# Design review of a minibinder against a fimbrial chaperone

The target was a fimbria/pilus periplasmic chaperone from Enterobacteriaceae.

Target sequence: IVQTWFDNGDLHIGPENASGVPFISTPPVFRIQPKSGQIVRVVYSQRKALPHDRESVFWFNALQVPPANIGGRQQNKVLVMLRTRIKLFYRPEGIGSPGNLAKKLHITVVRNARKGAGIVISNPQPWYASLSNLSVKVNGTSRELNVDMVPPFSSRTFWIPGNVSANSLNGTVTVTVVNDQGARISERYHVAEG

Starting binder sequence: MPTIKPKPDQLVADNLDEAVKLFEKLGYKVKSVEEKEENGEKYYLIELEKEGLPPVKVKLPLNPTKPTTITLPEKHEKPLIINKEAEIKI

Modelled complex:
């Protein structure tokens, strides 16, 4: 049996507490046969209004649940269920489709006494910029940073690990985003401290 | 009408060998498997890697009373785009 539900980024949201997320799957629960597939229809329920000028992000979840009493057996085993999550973008009519998201980002450098040097990525677009990679080459040293999406009309700072020296930060930043087709598109930027 | 297929059809494992096979079907390489014990409870600590993703550590209790649900990061993921409705194949 497969259960489906939606979450808003909080992994603690399961099928029993997902009612606040305004999407419906049909069928929400189903049996899947070997080598078979199930088409699941996803519908925006409109139960909660979402912004009309930008994308909103949610996740569709699917979990295969084994038969009852599996956990009650006395066996020398592990028991694993894989929760599959797929990103769901609500894209209101009128904001169009993104082009080269990476090309329209604004990238600057910041310093913080506690956290060191960081890269600020500003996204002036109405779509999420789903970053898959951020590579920084500074003074001959190359670092790849852990990244996350940059929401529409917002900015996010990605801190460079380690203690970057007192010298001015001057270098190359390569940003990779995932587009609607799942393809990775990269753009290179030059950054310098003022 | 985009149709997006989810991850592979095997979503459950009930022993260590099947769990490793599940991770490998998802494109992960198993770097290590360690059996550990904390507070009298035994578990496997499994280190996974996949090209282009940060390393992941998974803790699987031994002989659990409930299934362990795991969620692994995805690198190649076509998102579902929706205005009113969309479809996905599982």
């Amino acid at each position: 049996i497969v259960q489906t539900w939606f979450d808003n980024g909080d992994l603690h949201i399961g099928p029993e507490n997902a009612s606040g997320v305004p999407f419906i799957s049909t069928p929400p629960v189903f049996r899947i046969q070997p080598k078979s597939g199930q088409i699941v229809r996803v519908v925006y329920s409109q139960r909660k209004a979402l912004p009309h000028d930008r994308e909103s992000v949610f996740w569709f979840n699917a979990l295969q649940v084994p038969p009852a009493n599996i956990g009650g057996r006395q066996q020398n085993k592990v028991l694993v269920m894989l929760r599959t999550r797929i990103k769901l973008f609500y894209r209101p009519e009128g904001i169009g489709s993104p082009g080269n998201l990476a090309k329209k980002l604004h990238i600057t450098v910041v310093r913080n006494a506690r956290k060191g040097a960081g890269i600020v990525i500003s996204n002036p677009q109405p779509w999420y910029a789903s970053l898959s990679n951020l590579s920084v080459k500074v003074n001959g040293t190359s670092r790849e940073l852990n990244v996350d999406m940059v929401p529409p009309f917002s900015s996010r700072t990605f801190w460079i690990p380690g203690n970057v020296s007192a010298n001015s930060l001057n270098g190359t930043v390569t940003v990779t985003v995932v587009n609607d087709q799942g393809a990775r598109i990269s753009e290179r930027y030059h950054v310098a401290e003022g | 009408m985009p149709t997006i297929k989810p991850k592979p059809d095997q979503l459950v494992a009930d022993n260590l060998d099947e769990a490793v096979k599940l991770f490998e079907k998802l494109g992960y390489k198993v770097k290590s498997v360690e059996e550990k014990e904390e507070n009298g409870e035994k578990y496997y600590l499994i280190e996974l890697e996949k090209e282009g993703l940060p390393p992941v550590k998974v803790k699987l209790p031994l002989n659990p009373t409930k299934p362990t649900t795991i969620t692994l990061p995805e690198k190649h993921e076509k998102p579902l785009i929706i205005n009113k409705e969309a479809e996905i194949k599982i």

All structures and binding changes here were computed rather than measured, and reflect how a predictive model judged each variant's interface.

## Round 1

The starting binder, the first reference, received three substitutions: lysine 7 to phenylalanine, valine 12 to isoleucine and lysine 89 to glutamate. Loop residue Lys7 had no consistent partner, nearby Val12 touched target Gln64 and Pro66, and Lys89 in strand 6 met target Gly37.

Predicted affinity was higher, and this variant became the reference. Phe7 settled against target Phe60, Ala62, Thr84 and Ile86, while Ile12 added target Met81 and Glu89 added target Ile39. Covering a largely nonpolar patch with a ring plausibly helped, although no substitution was tested alone.

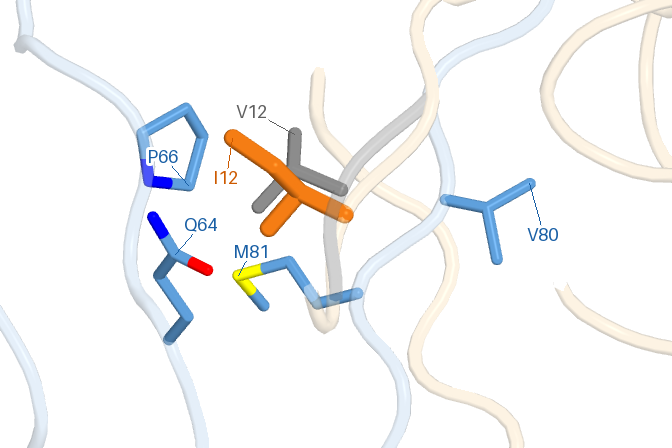
Binder valine 12 to isoleucine, with the old side chain gray, the new one orange, and target Gln64, Pro66, Val80 and Met81 blue. Dashes in these pictures mark polar contacts in a single prediction; some don't hold up in repeat predictions, and the text doesn't count them.

## Round 2

Binder leucine 26 to isoleucine in helix 1 accompanied tyrosine 44 to arginine in strand 2 and isoleucine 81 to tryptophan in strand 5. On the target, the leucine had touched Leu82, the tyrosine Val78, and the isoleucine Arg91 and Asp180.

Computed binding went down sharply, and the reference stayed. The binder could not be placed reliably, so no new contacts could be read. A charge beside a nonpolar valine and crowding by tryptophan were both possible causes.

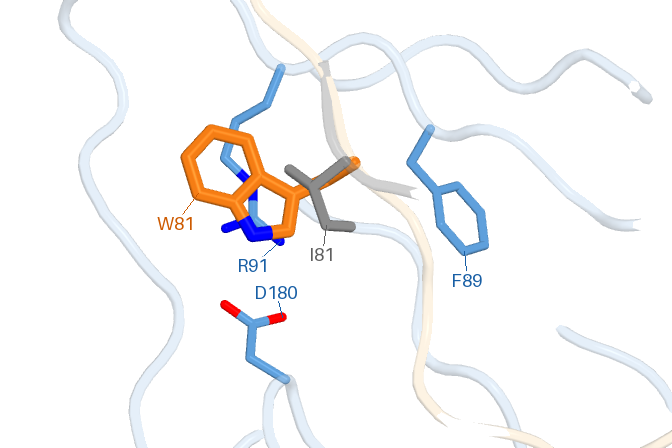
Binder isoleucine 81 to tryptophan, with target Phe89, Arg91 and Asp180.

## Round 3

The binder substitutions were isoleucine 12 to valine and leucine 80 to isoleucine. Ile12 had contacted target Gln64, Pro66 and Met81. Leu80 in strand 5 had rested on target Leu88 and formed backbone hydrogen bonds with target Lys87 and Phe89.

Predicted affinity was essentially unchanged, and neither was adopted. Val12 lost target Pro66, while Ile80 kept the earlier contacts and added target Phe60 and Ile86. Both positions seemed to accept a similar aliphatic residue, unless opposing effects cancelled.

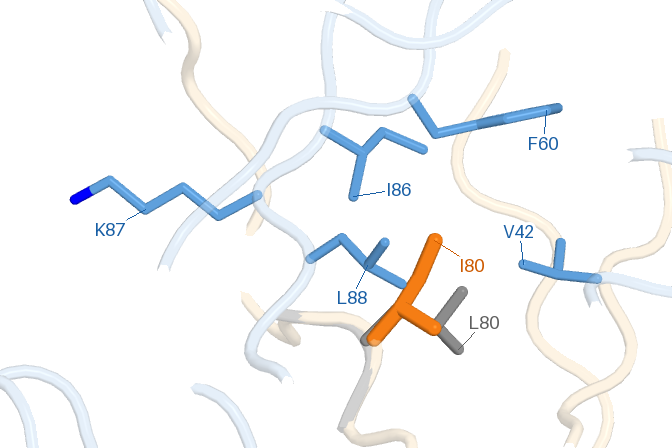
Binder leucine 80 to isoleucine, among target Val42, Phe60, Ile86 and Leu88.

## Round 4

Binder alanine 13 to glutamate was paired with leucine 80 to phenylalanine. Ala13, in a loop, had shared a backbone hydrogen bond with target Val80, and Leu80 had lain along target Lys87, Leu88 and Phe89.

The predicted effect was strongly negative, so the reference stood. In a shifted pose, Glu13 had no lasting contact, and Phe80 reached target Ile86 but lost the bond to target Lys87. The charge or the rigid ring may have disturbed close backbone pairing along these nonpolar surfaces.

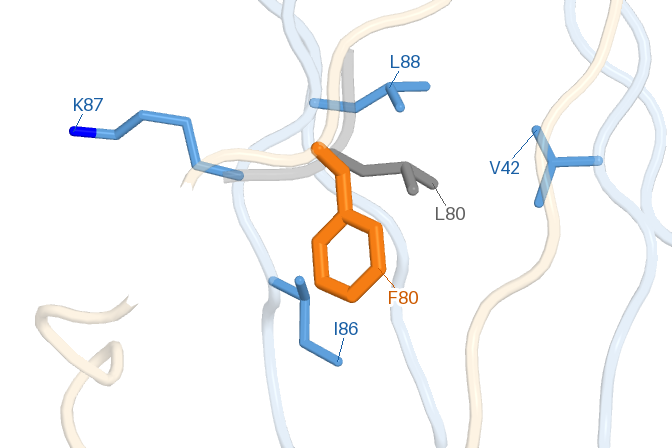
Binder leucine 80 to phenylalanine, beside target Val42, Ile86, Lys87 and Leu88.

## Round 5

This round combined binder leucine 62 to phenylalanine, isoleucine 70 to glutamine and lysine 78 to arginine. Loop residues Leu62 and Lys78 had touched target Asn76 and Gln181, respectively. Ile70 in strand 4 had leaned on target Val80, its backbone paired with target Met81 and Arg83.

The set was predicted to impair binding and was dropped. All those contacts survived, and Arg78 added target Gly182 and a hydrogen bond to the backbone of target Asp180. The contacts did not explain the decline, though a polar amide against valine may have been costly.

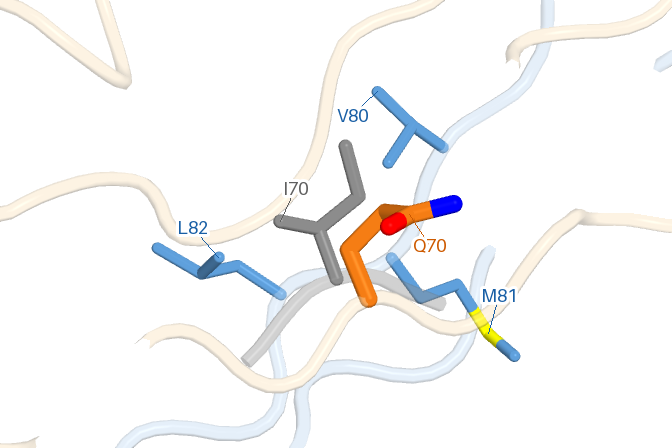
Binder isoleucine 70 to glutamine, with target Val80, Met81 and Leu82.

## Round 6

The binder received proline 54 to alanine, isoleucine 70 to asparagine and alanine 86 to valine. Loop residue Pro54 had touched target Asn146, Ile70 had engaged target Val80, Met81 and Arg83, and Ala86 in strand 6 had bonded to the backbone of target Val42.

Predicted affinity was lower, leaving the reference in place. The pose moved, Ala54 lost its partner, and Val86 added packing against target Val42. Asn70 left target Val80 and paired with target Leu79 and Met81. As in round 5, a polar residue at position 70 was a plausible liability.

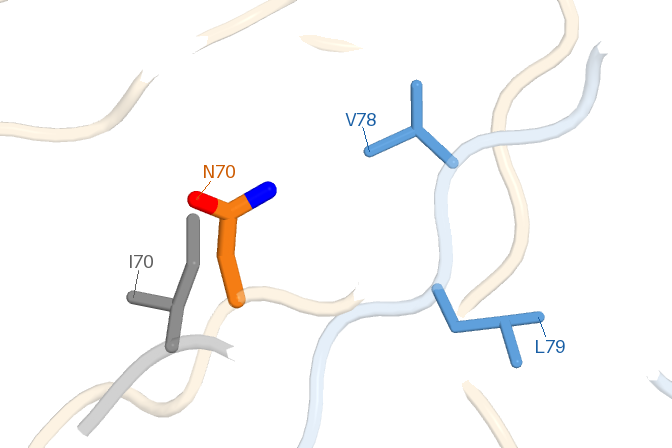
Binder isoleucine 70 to asparagine near target Val78 and Leu79, with the old binder overlaid on the new pose.

## Round 7

Binder alanine 13 to methionine came with leucine 16 to tyrosine. Ala13 had paired with the backbone of target Val80, while Leu16 in helix 1 had only grazed target Val78.

Computed binding dropped steeply, and both were discarded. Tyr16 remained peripheral. Met13 lay against target Val80 but bonded to target Val78, in a shifted pose that drew binder Phe7 off target Phe60 and Ala62. The longer side chain at position 13 may not have fitted the earlier arrangement.

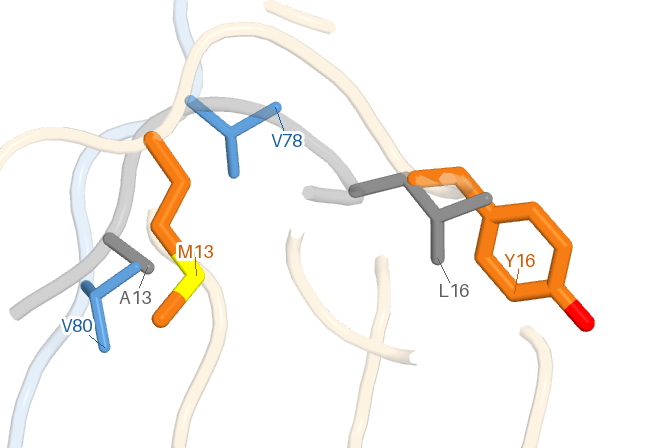
Binder alanine 13 to methionine and leucine 16 to tyrosine near target Val78 and Val80, with the old binder superimposed on the new pose.

## Round 8

The binder substitutions were phenylalanine 7 to lysine, isoleucine 12 to valine and glutamate 74 to proline. Phe7 had covered the patch around target Phe60, Ile12 had touched target Gln64, Pro66 and Met81, and Glu74 in strand 4 had met target Arg85.

The predicted effect was negative, and the reference was retained. Lys7 merely brushed target Pro34, Val12 lost target Met81, and Pro74 contacted target Thr84 and Ile86. Since Val12 had appeared tolerable in round 3, losing the ring or placing proline in a strand seemed the likelier cause.

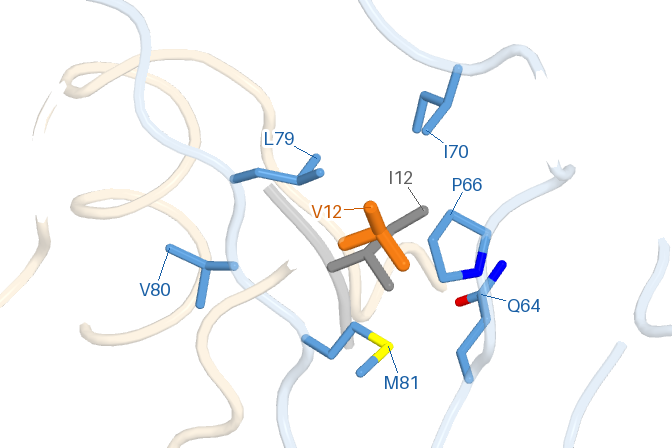
Binder isoleucine 12 to valine, with target residues including Gln64, Pro66 and Met81.

## Round 9

Binder strand 6 received glutamate 85 to isoleucine and isoleucine 88 to leucine. Glu85 had formed a salt bridge with target Arg41 and touched target Val43. Ile88 had nestled among target Val42, Phe60 and Ile86, its backbone bonded to target Val40.

Predicted affinity was much lower, and the pair was set aside. The pose shifted, and Ile85 touched target Arg41 without pairing its charge. Leu88 kept its backbone bond but packed only against target Val40 and Phe60. The lost salt bridge, the altered branching or both could have been responsible.

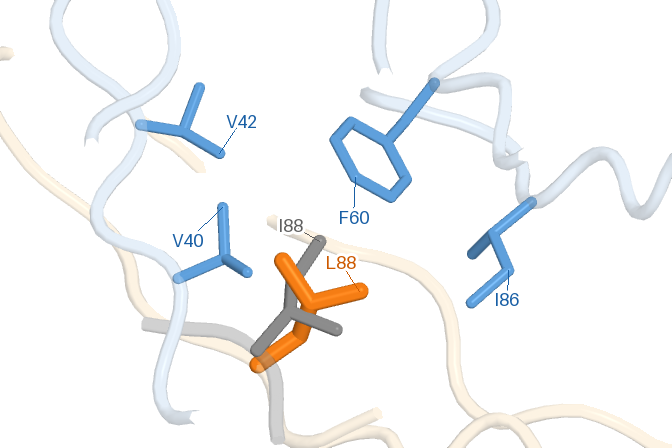
Binder isoleucine 88 to leucine, among target Val40, Val42, Phe60 and Ile86.

## Round 10

Binder leucine 72 to lysine was combined with leucine 80 to isoleucine. Leu72 in strand 4 had touched target Leu82, and Leu80 had run alongside target Lys87, Leu88 and Phe89.

Computed binding went down, so the reference held. Lys72 traded target Leu82 for target Thr84 and a backbone bond to target Arg83. Ile80 made the same contacts as in the neutral round 3, which suggested that the cost lay in replacing a hydrophobic partner with charged lysine.

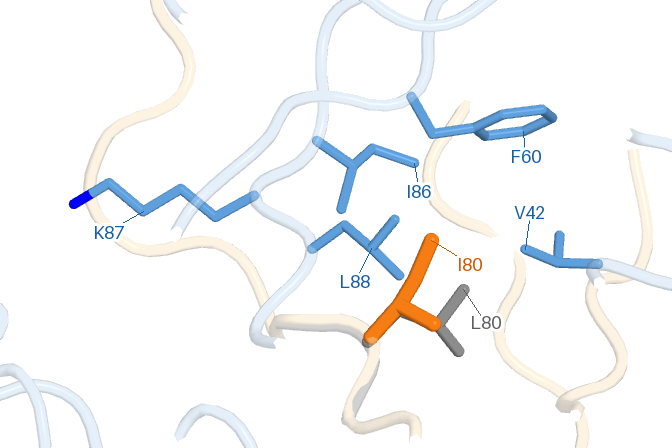
Binder leucine 80 to isoleucine, with target Phe60, Ile86, Lys87 and Leu88.

## Round 11

Two binder loop positions changed: leucine 11 to isoleucine and asparagine 83 to aspartate. Leu11 had packed against target Leu82 and hydrogen bonded through its backbone to that residue and target Gln64. Asn83 had skimmed target Tyr44, Tyr90, Arg91 and Glu93.

The pair was predicted to impair binding and was not kept. Ile11 still touched both partners but lost the hydrogen bond to target Gln64, and binder Ile12 lost target Met81. Asp83 remained marginal, so branching nearer the backbone at position 11 may have unsettled that loop.

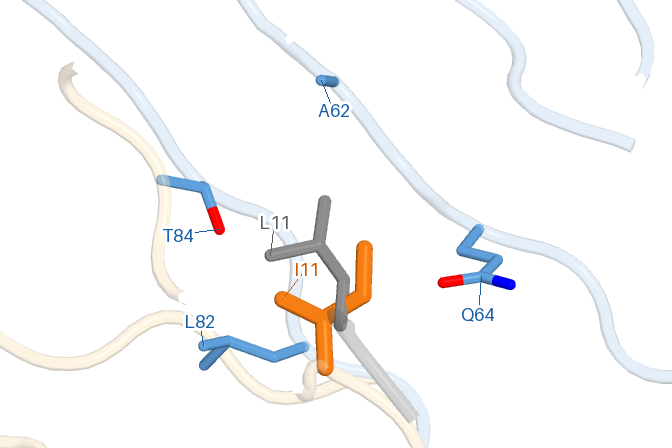
Binder leucine 11 to isoleucine, near target Ala62, Gln64, Leu82 and Thr84.

## Round 12

The binder carried isoleucine 12 to valine, isoleucine 81 to glutamate and isoleucine 90 to tyrosine. Ile12 had touched target Gln64, Pro66 and Met81, and Ile81 had met target Arg91 and Asp180. Terminal Ile90 had sat among target Phe30, Val40 and Phe60.

A large fall in computed binding left the reference unchanged. Val12 kept its partners. Glu81 gained a salt bridge to target Arg91 but lay near the negative target Asp180. Tyr90 added target Ala62, while binder Ile82 lost target Val42 and Val43. Repulsion, or a bulky, more polar residue in a hydrophobic pocket, probably outweighed the new bridge.

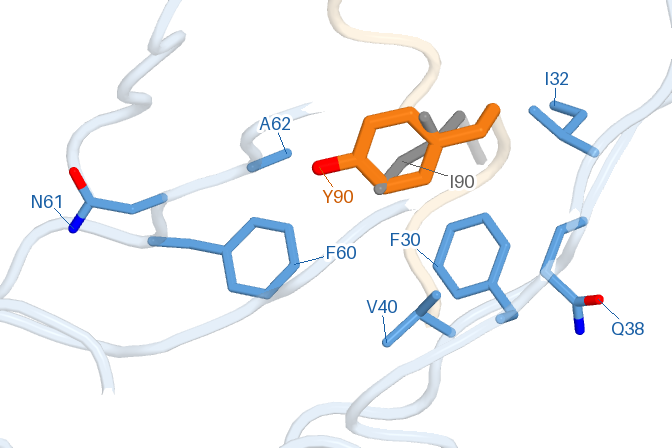
Binder isoleucine 90 to tyrosine, with target residues including Phe30, Val40, Phe60 and Ala62.

## Round 13

This round introduced binder threonine 68 to leucine, proline 79 to leucine and glutamate 89 to proline. Thr68 in strand 4 had paired with the backbone of target Leu79 and Met81. Loop residue Pro79 had touched target Phe89, and Glu89 had contacted target Gly37 and Ile39.

The predicted effect was severely negative, and none was retained. No dependable pose emerged to explain it. Proline lacks a backbone amide hydrogen and might have distorted strand 6, but either leucine could also have contributed.

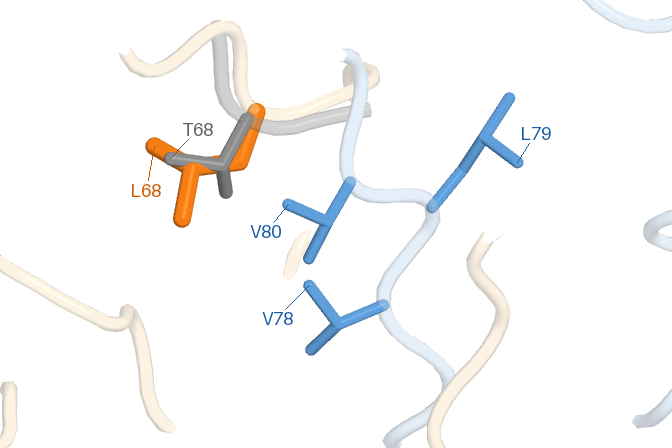
Binder threonine 68 to leucine, beside target Val78, Leu79 and Val80.

## Round 14

Binder alanine 13 to leucine accompanied isoleucine 88 to glutamine. Ala13 had bonded to the backbone of target Val80, and the Ile88 side chain had contacted target Val42, Phe60 and Ile86.

Predicted affinity was far lower, and the reference remained. The modelled complex was too uncertain to assign contacts. Enlarging position 13 was again suspect, as was placing a polar amide among side chains unable to hydrogen bond with it.

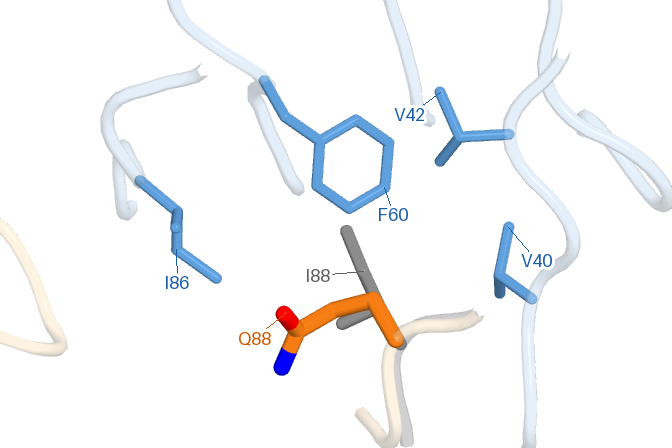
Binder isoleucine 88 to glutamine, with target Val40, Val42, Phe60 and Ile86.

## Round 15

The binder substitutions were threonine 69 to isoleucine in strand 4 and glutamate 77 to aspartate in a loop. Thr69 had made only glancing contact with target Leu63, Met81 and Arg83, as had Glu77 with target Val178.

Computed binding went up substantially, and this variant became the reference. Ile69 packed against target Leu79 and Met81, while Asp77 touched target Gly182 and formed a salt bridge with target Arg184. The pose also shifted: binder Phe7 left target Phe60 and Ala62, and binder Ile4 reached target Thr84 and Ile86. Similar movement had accompanied losses in rounds 7 and 9, so the added hydrophobic packing and charge pairing were likelier explanations, though their shares could not be separated.

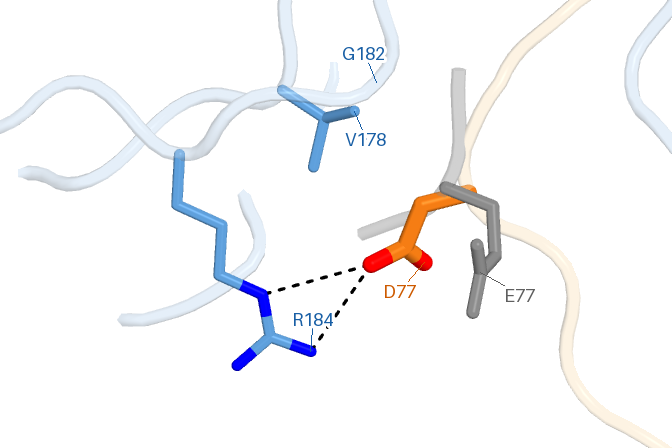
Binder glutamate 77 to aspartate, near target Val178, Gly182 and Arg184.

## Round 16

Binder aspartate 14 to tyrosine was paired with leucine 80 to histidine. Loop residue Asp14 had formed a salt bridge with target Lys77. Leu80 had touched target Phe60 and Leu88 while bonding to target Lys87 and Phe89.

These were predicted to impair binding greatly, and neither was kept. In an altered pose, Tyr14 lay against target Pro66 and Leu79. His80 moved to target Ile86 and retained only the bond to target Phe89. Losing the charge pair or putting a polar ring in a nonpolar site could each have hurt.

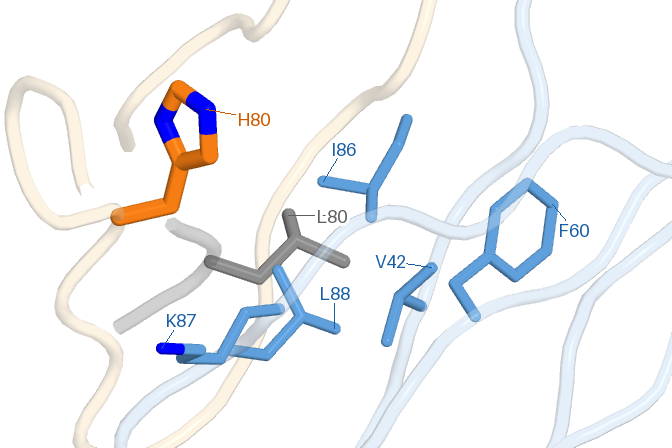
Binder leucine 80 to histidine, among target Val42, Phe60, Ile86 and Leu88.

## Round 17

The binder received proline 6 to phenylalanine, leucine 11 to phenylalanine and glutamate 74 to proline. Loop residue Pro6 had touched target Ile32, and Leu11 had engaged target Gln64, Val80 and Leu82. Glu74 had contacted target Leu82 and Thr84, with a backbone bond to target Arg83.

Predicted affinity fell far below that of the reference, which was kept. Phe6 met target Ile86, and Phe11 switched its backbone bond from target Val80 to Leu82. Pro74 touched target Thr84 and Ile86 but lost the bond to target Arg83. The rings and the proline may have disrupted the backbone alignment.

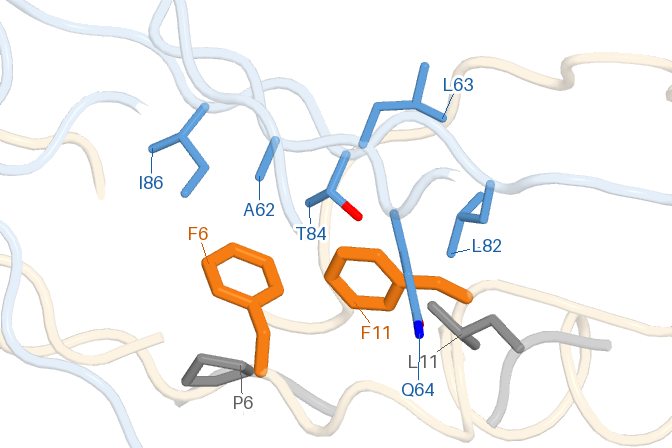
Binder leucine 11 to phenylalanine and proline 6 to phenylalanine near target Ala62, Gln64, Leu82 and Ile86, with the old binder overlaid on the new pose.

## Round 18

This round combined binder leucine 11 to tryptophan, alanine 86 to proline and isoleucine 88 to leucine. Leu11 had touched target Gln64, Val80 and Leu82, Ala86 had paired with target Val42, and Ile88 had rested on target Val40 and Phe60.

The predicted effect was strongly negative, and the variant was dropped. All three positions kept their backbone bonds, and Pro86 and Leu88 added packing on target Val42, but the Trp11 side chain retained only target Leu82. The contacts did not readily explain so large a loss. Tryptophan's bulk or strain from proline in strand 6 may have contributed.

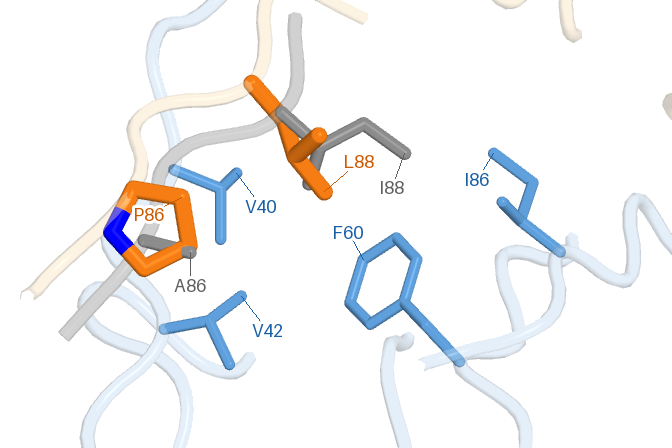
Binder isoleucine 88 to leucine and alanine 86 to proline, with target Val40, Val42, Phe60 and Ile86.

## The best design and what the predictions favored

The best design came from round 15, with predicted affinity far higher than at the start and a confidently modelled interface. It carried lysine 7 to phenylalanine, valine 12 to isoleucine, threonine 69 to isoleucine, glutamate 77 to aspartate and lysine 89 to glutamate.

Final binder sequence: MPTIKPFPDQLIADNLDEAVKLFEKLGYKVKSVEEKEENGEKYYLIELEKEGLPPVKVKLPLNPTKPTIITLPEKHDKPLIINKEAEIEI

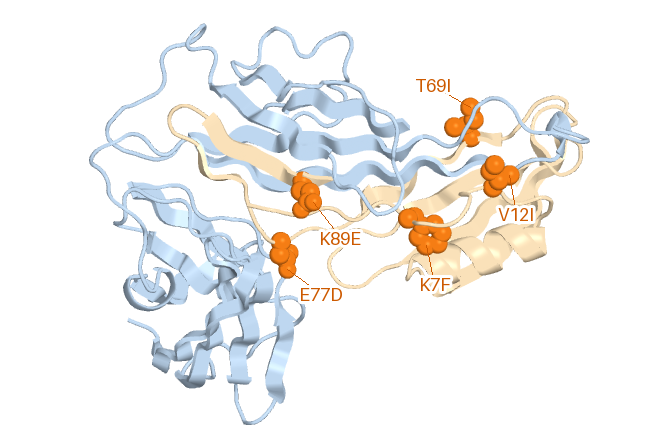
The whole final complex, with the target pale blue, the binder pale orange and side chains that differ from the start as orange spheres.

The predictions favored backbone pairing with the target's strands, supported by aliphatic side chains. Binder Leu11, Ile12, Ile69, Ile70 and Leu72 covered the hydrophobic stretch from target Val78 to Leu82, joined by aromatic Phe7 and small Ala13 of the binder. Binder Leu80, Ile81 and Ile82 followed target Lys87 to Arg91, while binder Ile88 and Ile90 filled the surface formed by target Phe30, Val40 and Phe60. Acidic residues suited sites with a basic partner: binder Asp14, Asp77 and Glu85 paired with target Lys77, Arg184 and Arg41, respectively.

Because substitutions came in groups, preferences at single positions remained inferences. With that limit, the predictions favored keeping those salt bridges and avoiding larger residues at binder position 13, polar or charged ones at 70, 72, 81 and 88, aromatic rings at 11, 80, 81 and 90, and proline at strand positions 74, 86 and 89.